Q: What surface of the target does this nanobody cover? The target is a flavoprotein domain-containing protein from leotiomyceta.

Target sequence: MTMATRHEAGVQRKYRNPAAVVSDAINDGKKHLLLAASGSVATIKLPLIISSFENHPNLSIRVILTKAATKFLAGQSPEQPTISSLPSLPNVDGVYLDEDEWIDPWTRHSNILHIELRRWAHLLAIVPMSANLLAKATGGLCDDLLTNVIRAWDVKRAIIAAPAMNQMMWHHPITAKQVAILAEEWDWFEMLSPQVKELACGDVGQGAMRDWHEIVAVIEERLASI

Starting nanobody: DVQLVESGGGLVQPGGSLRLSCAASGFTTNKYVMGWFRQAPGKEREFIGAIYWSDGNTFYAVSVKGRFTISRDNSKNTLYLQMNSLRPEDTAVYYCAAGYFLSSSYGAYLYWGQGTLVTVSS

A: It covers a helical patch, from W170 to E184, and neighbouring strands bearing V196, D203, V204 and Q206. Most contacts come from the binder's CDR3 loop. Numbering is sequential along each chain, not an antibody scheme. All structures and outcomes here are computed rather than measured.

Q: Which way does affinity move with L102N+G107I in the binder?

A: Sharply downward, in the prediction, with no reliable pose. Binder L102 originally rests against target V196 and V204, while G107 grazes target P173 and A176. Asparagine may suit the valines poorly, or isoleucine may crowd the helix.

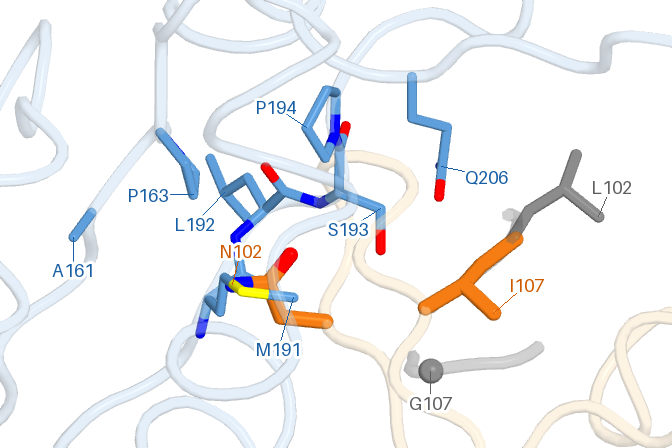
L102N+G107I overlaid on the earlier pose near target P194 and Q206, with old side chains gray, new ones orange and target residues blue. In every panel, a dashed line is a polar contact in that particular model; the text follows the consensus of the predictions, so the two can differ.

Q: Which binds more tightly, the F101Y+S105Q mutant or the starting design?

A: The mutant is predicted to, and becomes the running best. Y101 keeps the ring's packing against target W170, T175, A176 and V179 and adds hydrogen bonds to the W170 and A176 backbone, a plausible source of the gain. Binder 105 touches target H171 either way, while L102 loses its backbone hydrogen bond to target Q206.

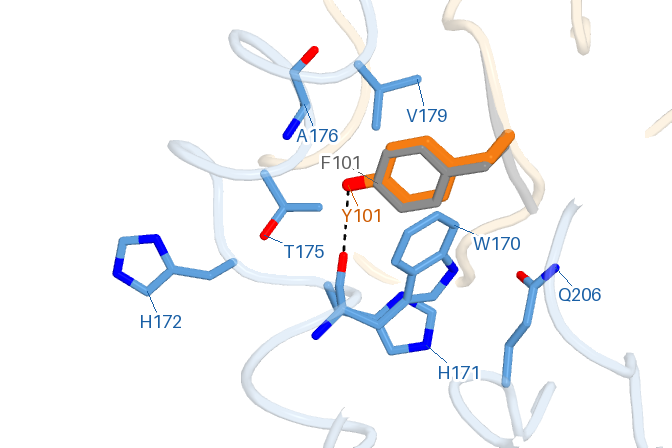
F101Y beside target W170, T175, A176 and V179.

Q: Is Y32P+Y106E harmful or helpful to the complex?

A: Helpful, as modelled, so both mutations carry forward. Neither position touches the target steadily before or after. Binder Y52 gains contact with target V196, while F47 leaves target V204 and K65 loses its salt bridge to target E198. These contacts don't readily explain the gain.

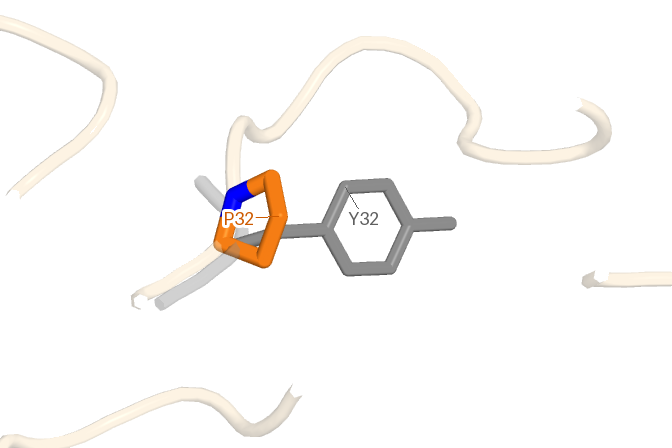
Y32P, with no target residue near enough to draw.

Q: How does binding shift, if at all, with L102V+G107E?

A: Predicted binding shifts upward, and both join the running best. V102 gives up leucine's contact with target V204 but keeps V196 and the backbone bond to Q206, which is already back in the preceding design. E107 lies against target P173, which glycine only brushes, and binder F47 returns to V204. The added packing may be what helps.

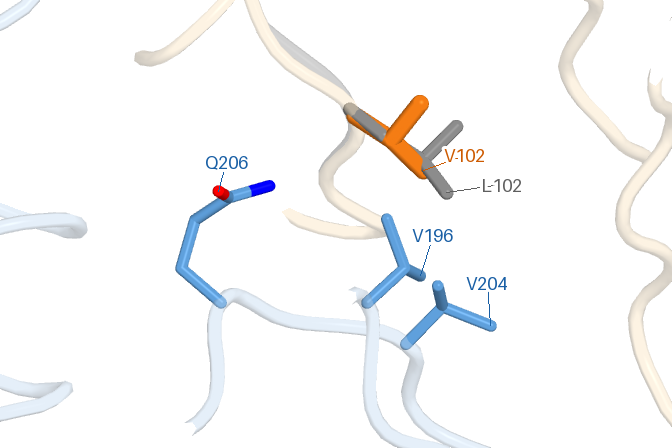
L102V beside target V196, V204 and Q206.

Q: Does Y101H+A108T make the association less stable?

A: Yes, much less stable in the prediction. Histidine keeps the hydrogen bond to target W170 but loses tyrosine's bond to A176 and contact with Q206, perhaps because it is shorter. T108 meets target H171, whereas alanine skims A176. Either mutation could be responsible.

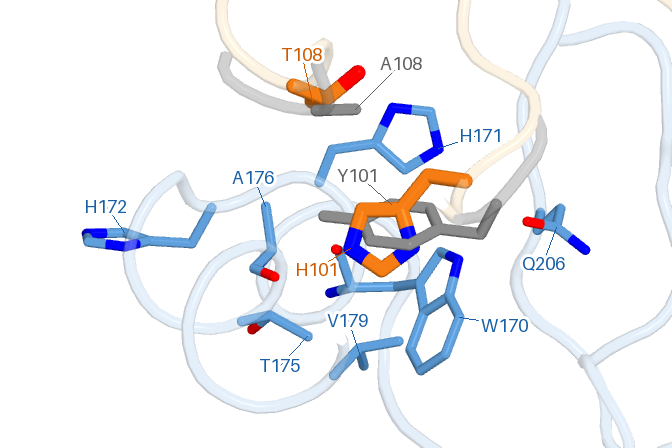
Y101H+A108T near target W170, H171 and A176.

Q: Where does affinity go with S104W+Q105L?

A: Steeply downward, by the calculation. Binder S104 nestles against target D203 and V204, hydrogen-bonding to the V204 backbone. Tryptophan trades this for contacts with target H171, L199 and Q206, suggesting it is too large for serine's place. L105 still touches H171, but binder Y101 loses its bond to target A176.

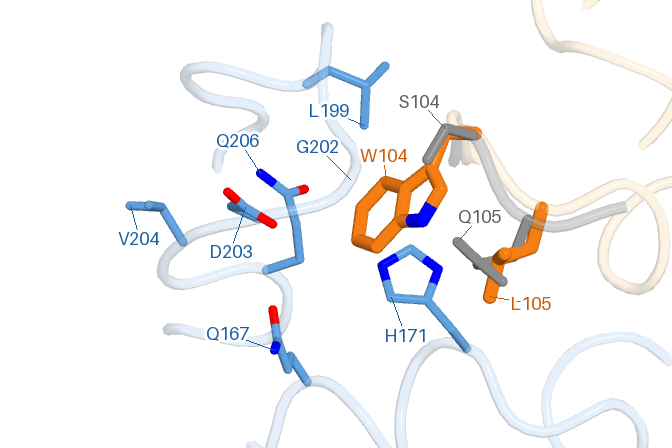
S104W+Q105L near target H171, L199, D203 and V204.

Q: Between F59M+Y100R and the running best, which binds more tightly?

A: The running best, by a wide predicted margin. There, binder F59 touches target V196, and Y100 lies across target A180, A183 and E184, hydrogen-bonding to E184. The mutant cannot be placed with confidence, possibly because flexible chains replace both flat rings.

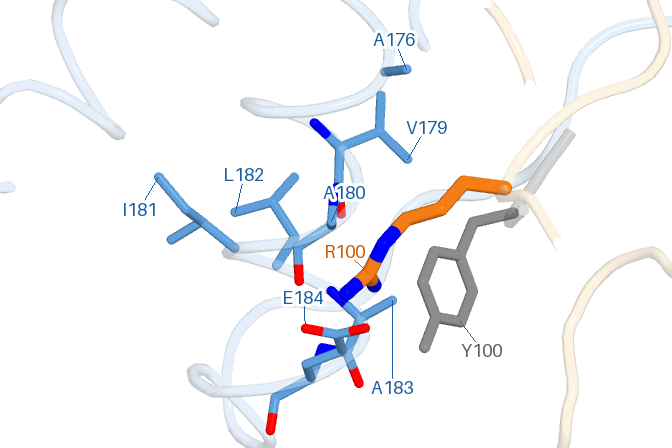
Y100R overlaid on the earlier pose near target A180, A183 and E184.

Q: Does Y100V+S104F help or harm?

A: It is expected to do great harm, and no dependable pose emerges. Valine lacks tyrosine's reach and its hydroxyl for target E184, while phenylalanine puts bulk where serine meets target V204. Both could contribute.

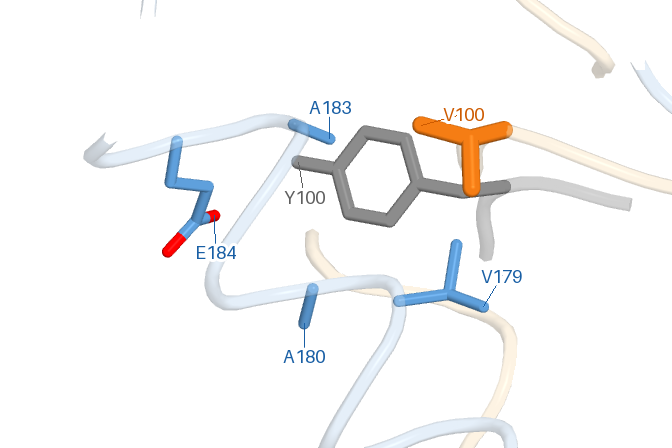
Y100V beside target A180, A183 and E184.

Q: Does binding shift with T28R+Y100R?

A: It shifts far downward in the prediction, leaving the pose uncertain. Binder T28 only grazes target E184, whereas Y100 bonds to it. Arginines might seem natural partners for a glutamate, but charge apparently cannot replace a ring lying over the helix's alanines.

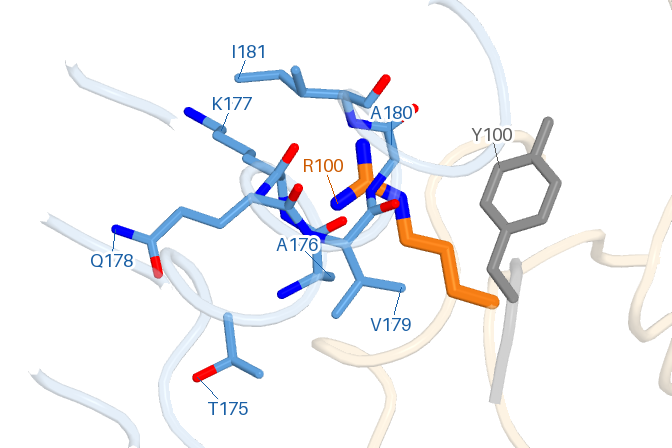
Y100R overlaid on the earlier pose near target A176, K177 and A180.

Q: Is the association less stable with Y101F+V102L?

A: Yes, modelled stability falls. F101 retains the packing on the helix but has no hydroxyl for the backbone of target W170 and A176. L102 regains target V204 but lacks the bond to Q206. The running best's salt bridge from binder K31 to target E190 also disappears.

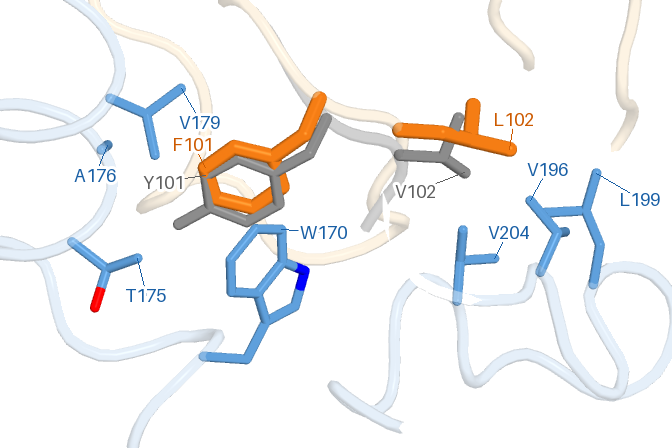
Y101F+V102L near target W170, A176, V196 and V204.

Q: In which direction does Y101V+S104D take affinity?

A: Far downward, as computed. Of tyrosine's contacts, V101 keeps only packing with target W170 and V179. D104 still bonds to the backbone of target V204, but loses the backbone-to-backbone pairing and brings negative charge close to target D203, which probably repels it.

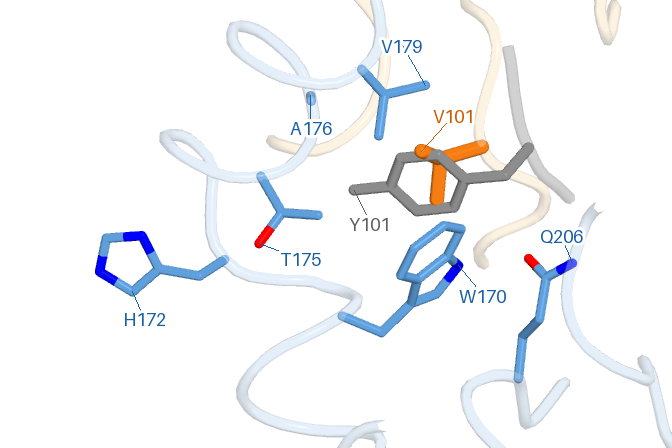
Y101V near target W170, A176 and V179.

Q: Which holds the target more tightly, Y100T+L110E or the running best?

A: The prediction strongly favors the running best and gives the mutant no trustworthy pose. Threonine is probably too short to cover target A180, A183 and E184 as tyrosine does. Glutamate may also be a poor substitute for L110 against target A176 and K177, despite the lysine's opposite charge.

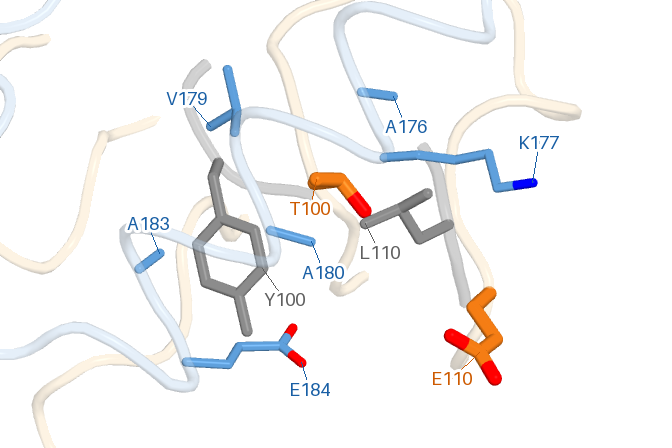
Y100T+L110E near target A176, K177, A180 and E184.

Q: Is V102L+Q105S helpful or harmful?

A: Neither; it is predicted to be roughly neutral, and the running best stays. L102 adds target V204 while keeping V196 and the Q206 bond, S105 still touches target H171, and binder K31 loses its salt bridge. Since leucine is tolerated here, the drop with Y101F+V102L more likely reflects the missing hydroxyl.

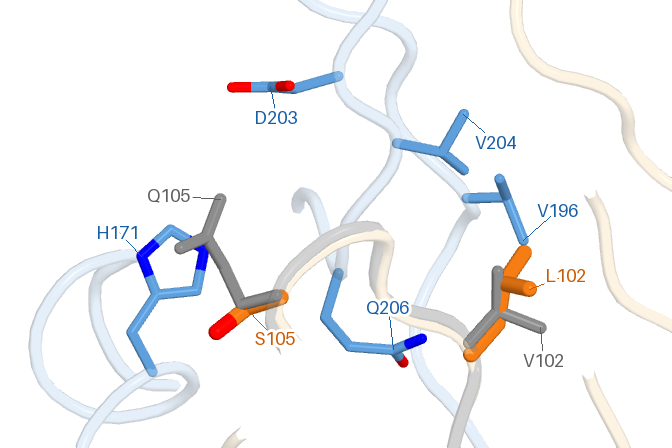
V102L+Q105S near target H171, V196 and V204.

Q: What shift in binding, if any, comes with F59P+S104R?

A: A large downward one is predicted, without a well-defined pose. Proline removes the ring that meets target V196 and may distort the binder's backbone. Arginine could in principle pair with target D203, but is probably too bulky for serine's spot beside V204.

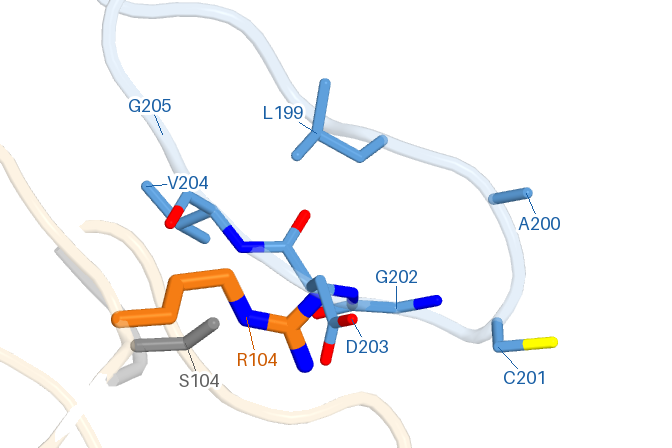
S104R overlaid on the earlier pose near target G202, D203 and V204.

Q: Which design ranks best overall?

A: The one carrying Y32P+F101Y+L102V+S105Q+Y106E+G107E. Its predicted binding is far better than the start's, with moderate confidence in the interface.

Its sequence: DVQLVESGGGLVQPGGSLRLSCAASGFTTNKPVMGWFRQAPGKEREFIGAIYWSDGNTFYAVSVKGRFTISRDNSKNTLYLQMNSLRPEDTAVYYCAAGYYVSSQEEAYLYWGQGTLVTVSS

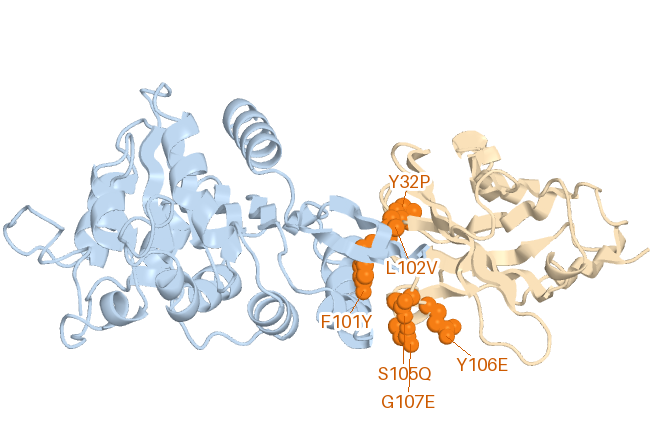
The final complex, with the target pale blue, the binder pale orange and side chains that differ from the start as orange spheres.

Q: What does this target want from a binder?

A: On the helical patch, the predictions favor two binder tyrosines: Y100 covering target A180 and A183 and bonding to E184, and Y101 reaching the backbone of target W170 and A176. Binder L110 and Y111 add contacts alongside. On the strands, they favor a small serine at binder 104, paired with target V204, and valine or leucine at 102, joining binder Y52 and F59 against target V196. Binder 105 appears to accept serine or glutamine.

The predictions disfavor mutants that replace either tyrosine, put bulk or negative charge at 104, or remove the nonpolar side chains at 59, 102 or 110. Because the mutations come in pairs, each single-position preference is an inference, best supported at 100, 101 and 104.